# Editing an antibody Fv against a DUF2795 protein

The target is a DUF2795 domain-containing protein from Microbacterium: MRHHSPHTSTLESAAHERLLGTLRSIDYPATKDDLLRIAVLDHLEVPTIDAIHELPTRDYHGISEVLKEIALD

The starting Fv (heavy H: and light L: chains, each numbered sequentially; unprefixed residues are the target's): VH: EVQLVESGGGLVQPGGSLRLSCAASGFTLSSFNMHWVRQAPGKGLEWVASIQFRLGTTYYADSVKGRFTISADTSKNTAYLQMNSLRAEDTAVYYCARLGKGLAFDYWGQGTLVTVSS VL: DIQMTQSPSSLSASVGDRVTITCRASQSIIDLLAWYQQKPGKAPKLLIYSASTLQSGVPSRFSGSRSGTDFTLTISSLQPEDFATYYCQQSDSSPLTFGQGTKVEIK

Modelled complex:
């Protein structure tokens, strides 16, 4: 039986580009706390910050690793 | 009418120094992430350095760390690359480039040639 | 570091030909890939960003696609001004890396 469909798949195109810019603004590897800090400092949208808060606690080695976890969640 | 104009290239001996400039017009430099990319004669493109204005951070390729410094003067709308301890393998055309949509370089200068030769 | 492997390194083609250039990333970069055109003595020019989005002012004969870590630049009908070297570039992680280039020559 399949679990829930992702409920956070509705990020707007403009919000997505802002997320990309923020994620490029730091060096990798980055921790979840690093990502949360820069998202707050750059004033990203609350749904985006909430999605980052839901990421697994681990090192992220590039923007694609972060985006894969956000899109899956 | 976005434009980027590099200057400051030239001939220098190994161990020498040069300072490259990248003068921006048609946009505010500090609103964008700016990069230096180089191309050795007859070779491909190699990323060198970036300055991330929103967070005030700089990043470098391993091949130039400790020798090159990227900076900017926002009052002159100009970015810089200070190159110290130059080596023959630093010989290249140096481009400055602006990071745009999709994290792609949407505007490039025409480049400035640096030749490191004894 | 993410290695970007372009193929072929060069090709010869005639005006009107369909040309395909491929680029493989050594790991997933999702769609964080750009294509550039460079003519001798000139700076690179952005053609495609986000793997498949055409840059403003670029002719529609250029297109990009992605399948996993494989990316393709296609020129549907080669024109005389398209003889140039083409580069892919990933922007997923530092250092930002380019493919080795593909030189498209007139035959």
């Amino acid at each position: 039986m399949r679990h829930h469909s992702p409920h956070t798949s509705t990020l707007e195109s403009a919000a997505h580009e802002r997320l990309l810019g923020t994620l490029r603004s730091i060096d990798y590897p980055a921790t979840k706390d690093d990502l949360l800090r820069i998202a707050v400092l750059d004033h990203l949208e609350v749904p985006t910050i909430d999605a980052i808060h839901e990421l697994p606690t681990r090192d992220y080695h590039g923007i694609s690793e972060v985006l894969k976890e956000i899109a899956l969640d | 009418e976005v434009q980027l104009v590099e200057s400051g290239g030239g001939l220098v001996q190994p161990g020498g120094s040069l300072r490259l400039s990248c003068a921006a017009s048609g946009f505010t430099l500090s609103s964008f992430n700016m990069h230096w990319v180089r191309q050795a004669p007859g070779k491909g493109l190699e990323w060198v350095a970036s300055i991330q204005f929103r967070l005030g951070t700089t990043y470098y390729a391993d091949s130039v760390k400790g020798r090159f410094t990227i900076s900017a003067d926002t009052s002159k709308n100009t970015a810089y690359l200070q190159m110290n301890s130059l080596r023959a393998e630093d010989t290249a055309v140096y481009y400055c480039a602006r990071l745009g949509k999709g994290l792609a370089f949407d505007y490039w200068g025409q480049g400035t040639l640096v030749t490191v030769s004894s | 570091d993410i290695q970007m492997t372009q193929s072929p390194s060069s090709l010869s083609a005639s005006v009107g030909d369909r040309v395909t250039i491929t680029c493989r990333a050594s790991q997933s970069i999702i769609d964080l890939l750009a294509w550039y055109q460079q003519k001798p003595g000139k700076a690179p020019k952005l053609l495609i960003y986000s793997a498949s989005t055409l840059q403003s002012g670029v002719p529609s004969r250029f297109s990009g696609s992605r399948s996993g870590t494989d990316f393709t630049l296609t020129i549907s009908s080669l024109q005389p001004e398209d003889f140039a070297t083409y580069y892919c570039q990933q922007s997923d992680s530092s250092p930002l890396t380019f493919g080795q280039g593909t030189k498209v020559e007139i035959k």

Every structure here, and every gain, loss or tie, is estimated by computation rather than measured.

## Trial 1: H:G102T/L:L96W

Q: H:Gly102 grazes Glu17, and L:Leu96 grazes Arg24. What do larger side chains do?

A: They are predicted to be harmless, and the starting design remains the incumbent. L:Trp96 rests against Asp27, while H:Thr102 finds no steady partner.

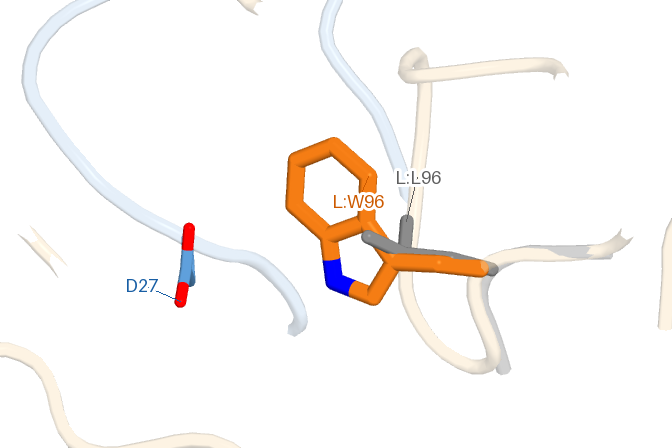
L:L96W near Asp27, with the old side chain gray and overlaid on the new pose, the new one orange and the target blue. In every panel, a dashed line is a polar contact in that particular model; the discussion ignores those that don't recur across predictions.

## Trial 2: H:T57R/H:G102N

Q: H:Thr57 just reaches Ser25, as H:Gly102 does Glu17. How do arginine and asparagine compare?

A: The modelled interface improves, and both edits are kept. H:Arg57 forms a salt bridge with Asp34, despite lying near Arg37. H:Asn102 makes no lasting contact, so the bridge is a plausible cause, though neither edit is tested alone.

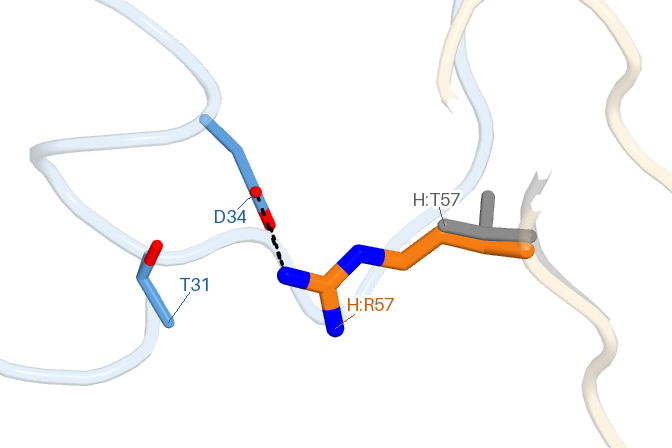
H:T57R near Thr31 and Asp34, with the old binder overlaid on the new pose.

## Trial 3: H:N33Q/L:D92E

Q: H:Asn33 hydrogen-bonds to Asp27, and L:Asp92 to Ile63 and Ser64. What if each grows by one carbon?

A: The variant is predicted to bind more weakly and is dropped. H:Gln33 touches Asp27 without the hydrogen bond, and L:Glu92 loses a backbone-to-backbone bond with Ile63. Either loss could matter.

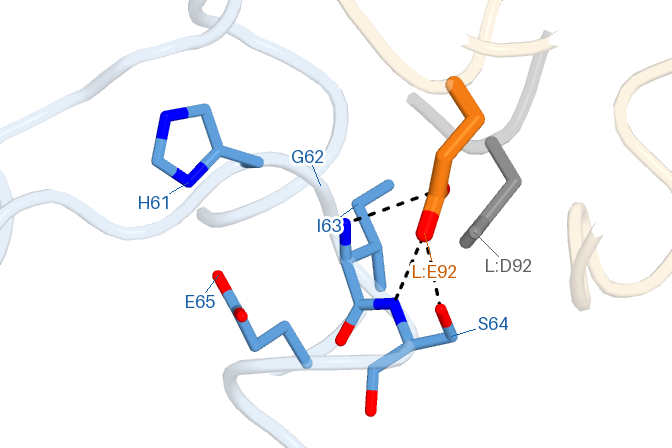
L:D92E beside Gly62, Ile63 and Ser64.

## Trial 4: H:L55R

Q: H:Leu55 lies against Ile26 and Asp34. How does arginine fare here?

A: The modelled interface deteriorates sharply, so leucine stays. No reliable pose emerges; perhaps a long, charged side chain fits this partly nonpolar spot poorly.

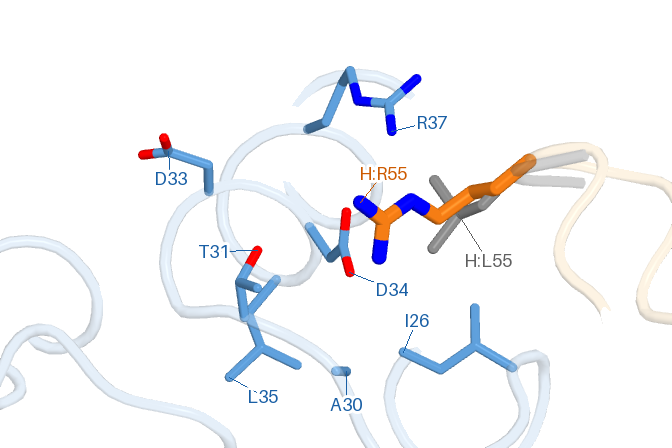
H:L55R overlaid on the earlier pose, near Ile26, Asp34 and Arg37.

## Trial 5: H:L55Q/L:D31Q

Q: H:Leu55 contacts Ile26 and Asp34, while L:Asp31 brushes Arg24. What happens with glutamine at both?

A: The pair is predicted to be harmful and is discarded. H:Gln55 bonds to the Asp27 backbone, but H:Tyr59 stops doing so. That exchange may not repay the loss of leucine's nonpolar surface.

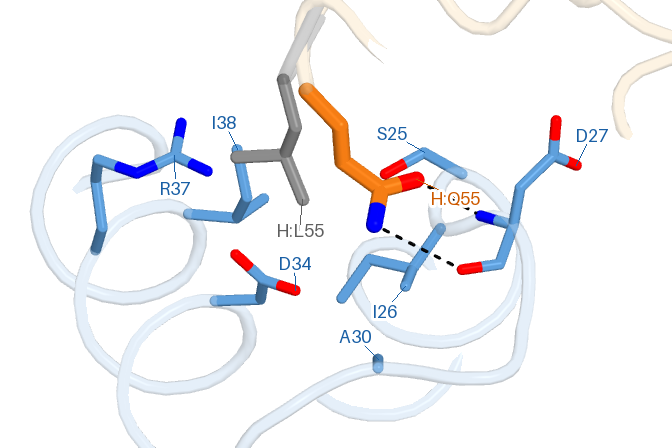
H:L55Q among Ile26, Asp27 and Asp34.

## Trial 6: H:N33S/L:D92Y

Q: H:Asn33 bonds to Asp27, and L:Asp92 to Ile63 and Ser64. What if the first shrinks and the second becomes aromatic?

A: Predicted binding is far weaker, and the incumbent stands. Without a dependable pose the cause is uncertain, though tyrosine might crowd the start of the helix at Ile63.

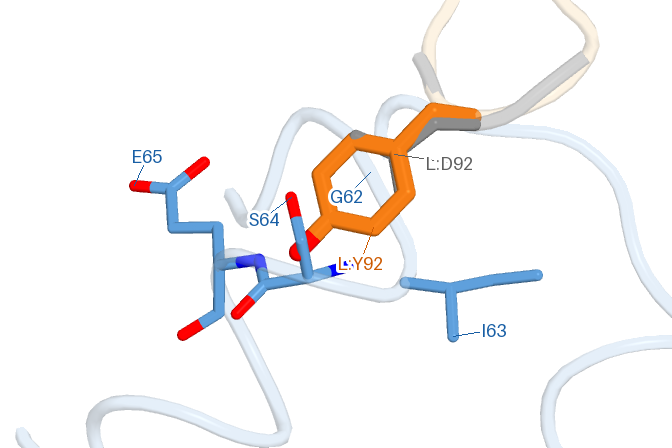
L:D92Y overlaid on the earlier pose, beside Ile63 and Ser64.

## Trial 7: H:L103G/L:S50Y/L:D92E

Q: H:Leu103 leans on Arg24, L:Ser50 has no steady partner, and L:Asp92 bonds to Ile63 and Ser64. What does this combination do?

A: It is predicted to be helpful and becomes the incumbent. H:Gly103 largely releases Arg24, which L:Tyr50 now touches and hydrogen-bonds to. L:Glu92 preserves the aspartate's bonds and also meets Gly62. Since glutamate also appears in the weaker trial 3, the rearrangement around Arg24 may matter more.

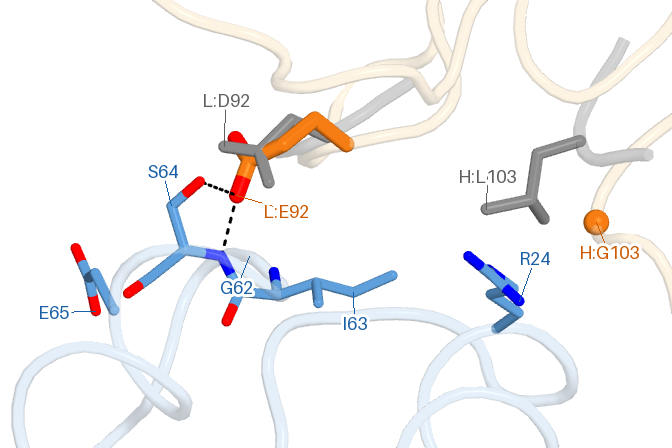
L:D92E and H:L103G with Arg24, Ile63 and Ser64.

## Trial 8: H:Y59R/L:I30N

Q: H:Tyr59 lies along Asp27, Tyr28 and Pro29, and L:Ile30 skims Ile63, Ser64 and Leu67. How do more polar replacements fare?

A: The modelled interface deteriorates, and neither is kept. H:Arg59 forms a salt bridge with Asp27, and the L:Asn30 backbone bonds to Ser64. However, H:Asn33 and H:His35 lose their bonds to Asp27, possibly outweighing these gains.

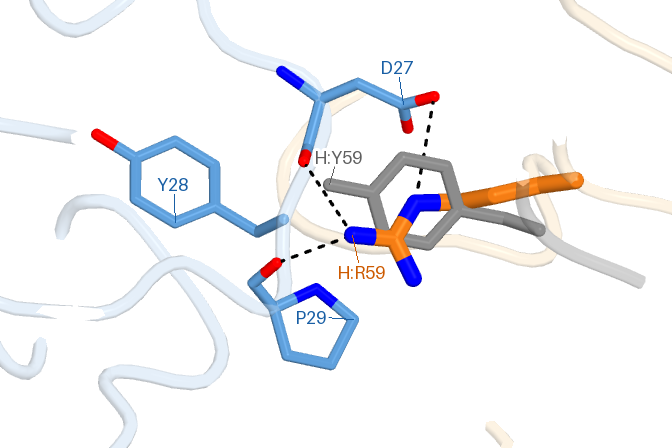
H:Y59R beside Asp27, Tyr28 and Pro29.

## Trial 9: H:R54Q

Q: H:Arg54 bonds to Ser25, touches Ile38 and pairs with Asp42. What does neutral glutamine change?

A: The design is predicted to bind more weakly, so arginine stays. H:Gln54 retains only the Ile38 contact, suggesting that arginine's charge and reach count here.

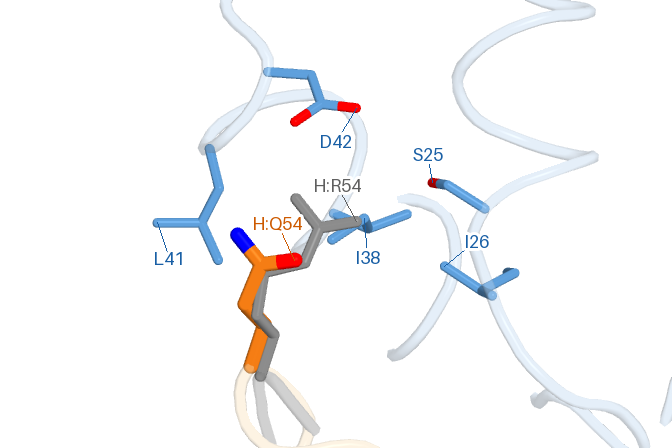
H:R54Q with Ser25, Ile38 and Asp42.

## Trial 10: H:L55W/H:Y59D/L:D31E

Q: H:Leu55 meets Asp34, Arg37 and Ile38, H:Tyr59 lines the Asp27 loop, and L:Asp31 pairs with Arg24. What follows from replacing all three?

A: The set is predicted to be very harmful and is rejected. No trustworthy pose results. The bulk of H:Trp55, or repulsion between H:Asp59 and Asp27, could be responsible.

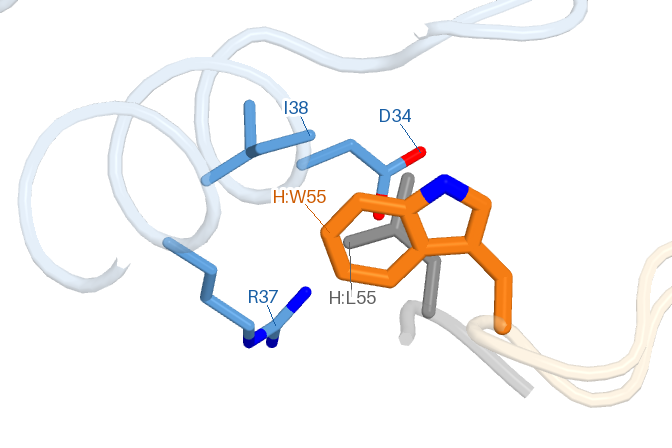
H:L55W near Asp34, Arg37 and Ile38.

## Trial 11: H:L55Y/L:S94W

Q: H:Leu55 sits against the helix bearing Asp34, and L:Ser94 bonds to the backbones of Tyr28 and His61. What about two aromatic side chains?

A: The modelled interface deteriorates greatly, leaving the incumbent in place. The binder cannot be positioned reliably; crowding at either site is one possible reason.

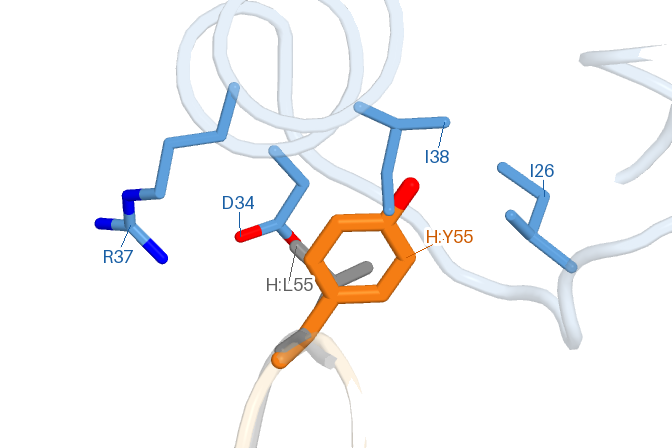
H:L55Y overlaid on the earlier pose, near Asp34, Arg37 and Ile38.

## Trial 12: L:L96R

Q: L:Leu96 now has no consistent target contact. What does arginine do in its place?

A: The variant is predicted to bind more tightly and takes over as incumbent. L:Arg96 forms a salt bridge with Asp27 and bonds to the Ile26 backbone. These polar interactions probably supply what tryptophan's bulk does not in trial 1.

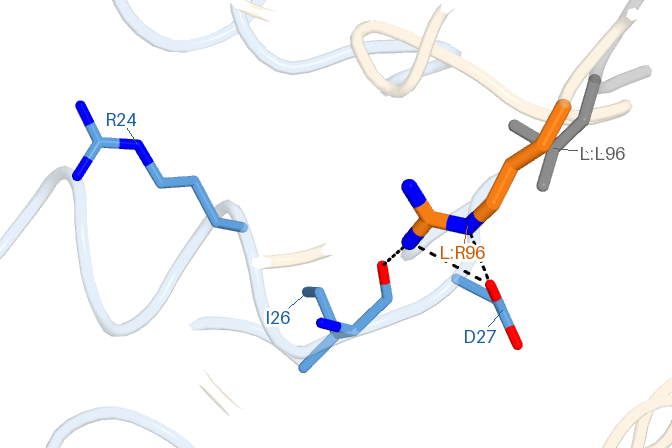
L:L96R with Arg24, Ile26 and Asp27.

## Trial 13: H:N33V/L:L32F

Q: H:Asn33 bonds to Asp27, and L:Leu32 touches Arg24 and Ile63. How do valine and phenylalanine compare?

A: Together they are predicted to be harmless, but they are not adopted. L:Phe32 keeps the same partners, while H:Val33 gives up the hydrogen bond, which therefore seems dispensable in this setting.

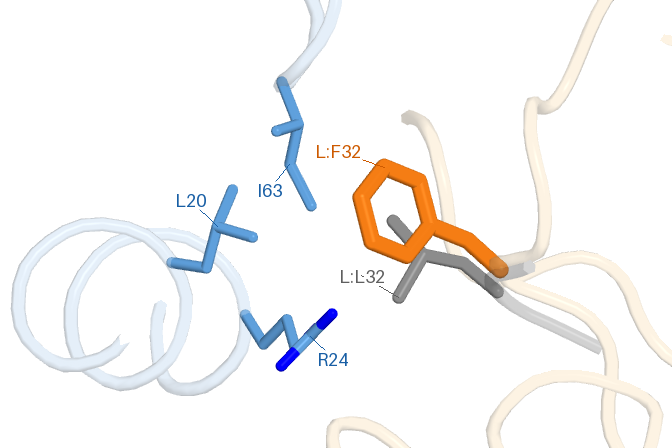
L:L32F near Leu20, Arg24 and Ile63.

## Trial 14: H:H35Y/H:G103Q/L:S91E

Q: H:His35 bonds to Asp27, H:Gly103 grazes Arg24, and L:Ser91 grazes Ile63. What if all three grow?

A: Predicted binding weakens, and the incumbent holds. H:Tyr35 still bonds to Asp27, and H:Gln103 reaches Arg24 and Ser25. The cost may lie in H:Asn33 losing its Asp27 bond, or in L:Glu91 adding a charge with no complementary target partner.

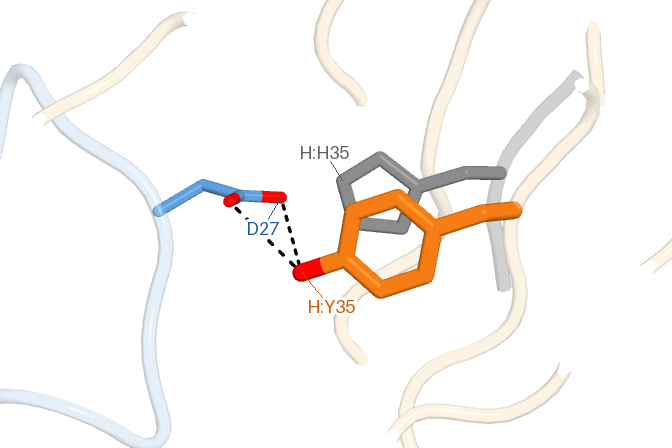
H:H35Y beside Asp27.

## Trial 15: H:R57S/H:K101Y

Q: H:Arg57 pairs with Asp34 close to Arg37, while H:Lys101 hardly reaches Gly21 and Ser25. What comes of removing both charges?

A: The modelled interface improves, and both edits carry forward. H:Tyr101 lies across Gly21, Thr22 and Ser25 and hydrogen-bonds to Asp42. H:Ser57 has no steady contact, shedding both the salt bridge and possible repulsion from Arg37. The ring's broad contact likely contributes.

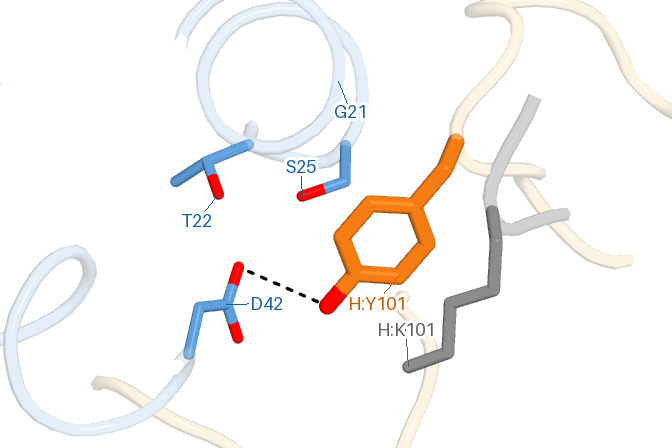
H:K101Y with Gly21, Thr22, Ser25 and Asp42.

## Trial 16: H:S50A/L:R96Q

Q: H:Ser50 and L:Arg96 both engage Asp27, and the arginine also bonds to the Arg24 and Ile26 backbones. How do alanine and glutamine fare?

A: They are predicted to be harmful and are set aside. L:Gln96 hydrogen-bonds to Asp27 but lacks the salt bridge and backbone bonds, a likely cost given trial 12. H:Ala50 also loses serine's bond.

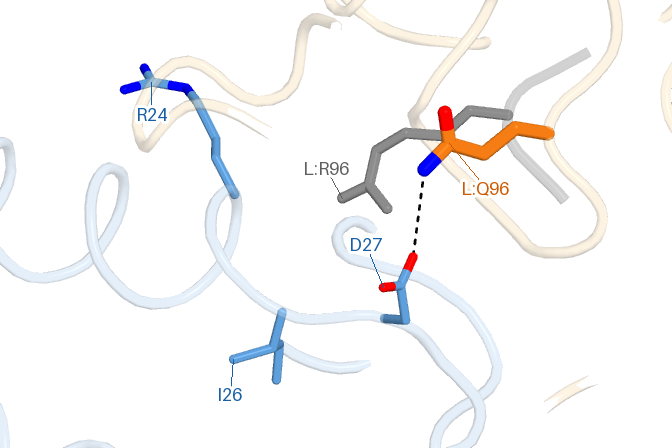
L:R96Q with Arg24, Ile26 and Asp27.

## Trial 17: H:N33Y/L:S91R/L:S93G

Q: H:Asn33 bonds to Asp27, L:Ser91 skims Ile63, and L:Ser93 skims His61 and Gly62. What is the effect of this trio?

A: The variant is predicted to bind far more weakly and is dropped. No credible pose is available to explain why, though tyrosine or arginine may need too much room.

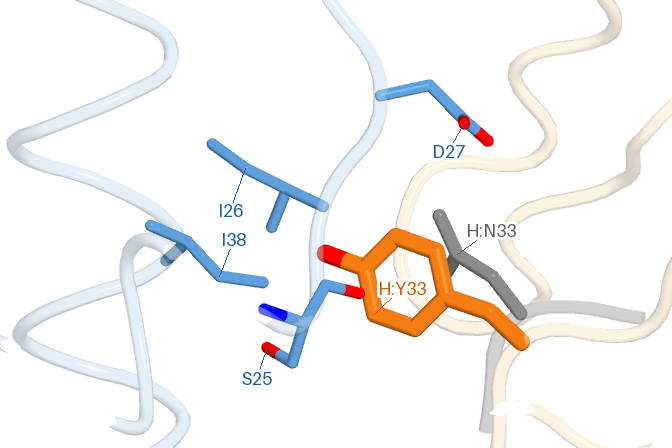
H:N33Y overlaid on the earlier pose, near Ser25, Ile26 and Asp27.

## Trial 18: H:S50D/L:Y50V

Q: H:Ser50 hydrogen-bonds to Asp27, and L:Tyr50 to Arg24. What happens with aspartate and valine?

A: The pair is predicted to be helpful and is kept. L:Val50 touches Arg24 without the bond, and H:Asp50 sits near the like-charged Asp27. Elsewhere, H:Gln52 gains contact with Asp27 and L:Ser93 bonds to the His61 backbone. Contacts at the edited sites do not explain the gain.

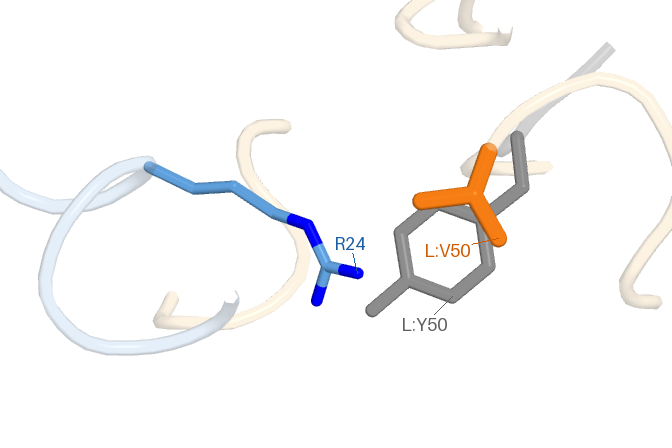
L:Y50V beside Arg24.

## The resulting design

The best design carries H:S50D/H:T57S/H:K101Y/H:G102N/H:L103G and L:S50V/L:D92E/L:L96R. Its interface is confidently modelled, and it is predicted to bind far more tightly than the start.

Its sequence: VH: EVQLVESGGGLVQPGGSLRLSCAASGFTLSSFNMHWVRQAPGKGLEWVADIQFRLGSTYYADSVKGRFTISADTSKNTAYLQMNSLRAEDTAVYYCARLGYNGAFDYWGQGTLVTVSS VL: DIQMTQSPSSLSASVGDRVTITCRASQSIIDLLAWYQQKPGKAPKLLIYVASTLQSGVPSRFSGSRSGTDFTLTISSLQPEDFATYYCQQSESSPRTFGQGTKVEIK

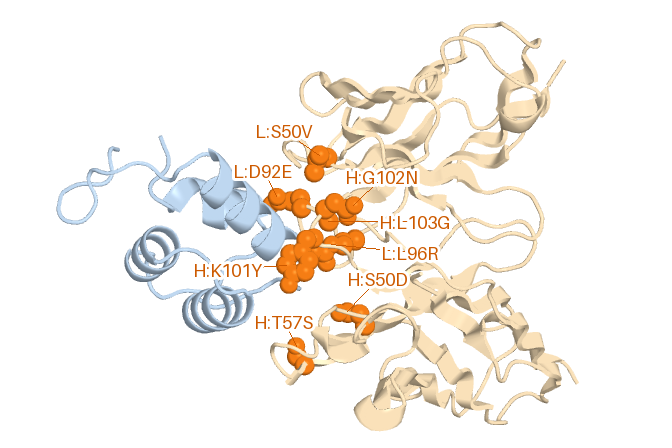
The final complex, with the target pale blue, the binder pale orange and side chains that differ from the start as orange spheres.

## What this target wants

The predictions favor arginines facing two target acids: L:Arg96 at Asp27 and H:Arg54 at Asp42. Both also bond to the target's backbone, and each is supported by a single-edit trial.

With less certainty, because the edits come in groups, they favor tyrosine at H:101 across Gly21, Thr22 and Ser25, and at H:59 beside Asp27. The best model also has an acidic side chain at L:92 bonding to Ile63 and Ser64, a small polar one at L:94 by Tyr28, and nonpolar ones at L:32 and L:50 against Arg24.

The predictions argue for keeping leucine at H:55, since every variant replacing it fares worse, especially with arginine or an aromatic ring. They also discourage neutralizing either key arginine and, more tentatively, placing large rings at H:33, L:92 or L:94.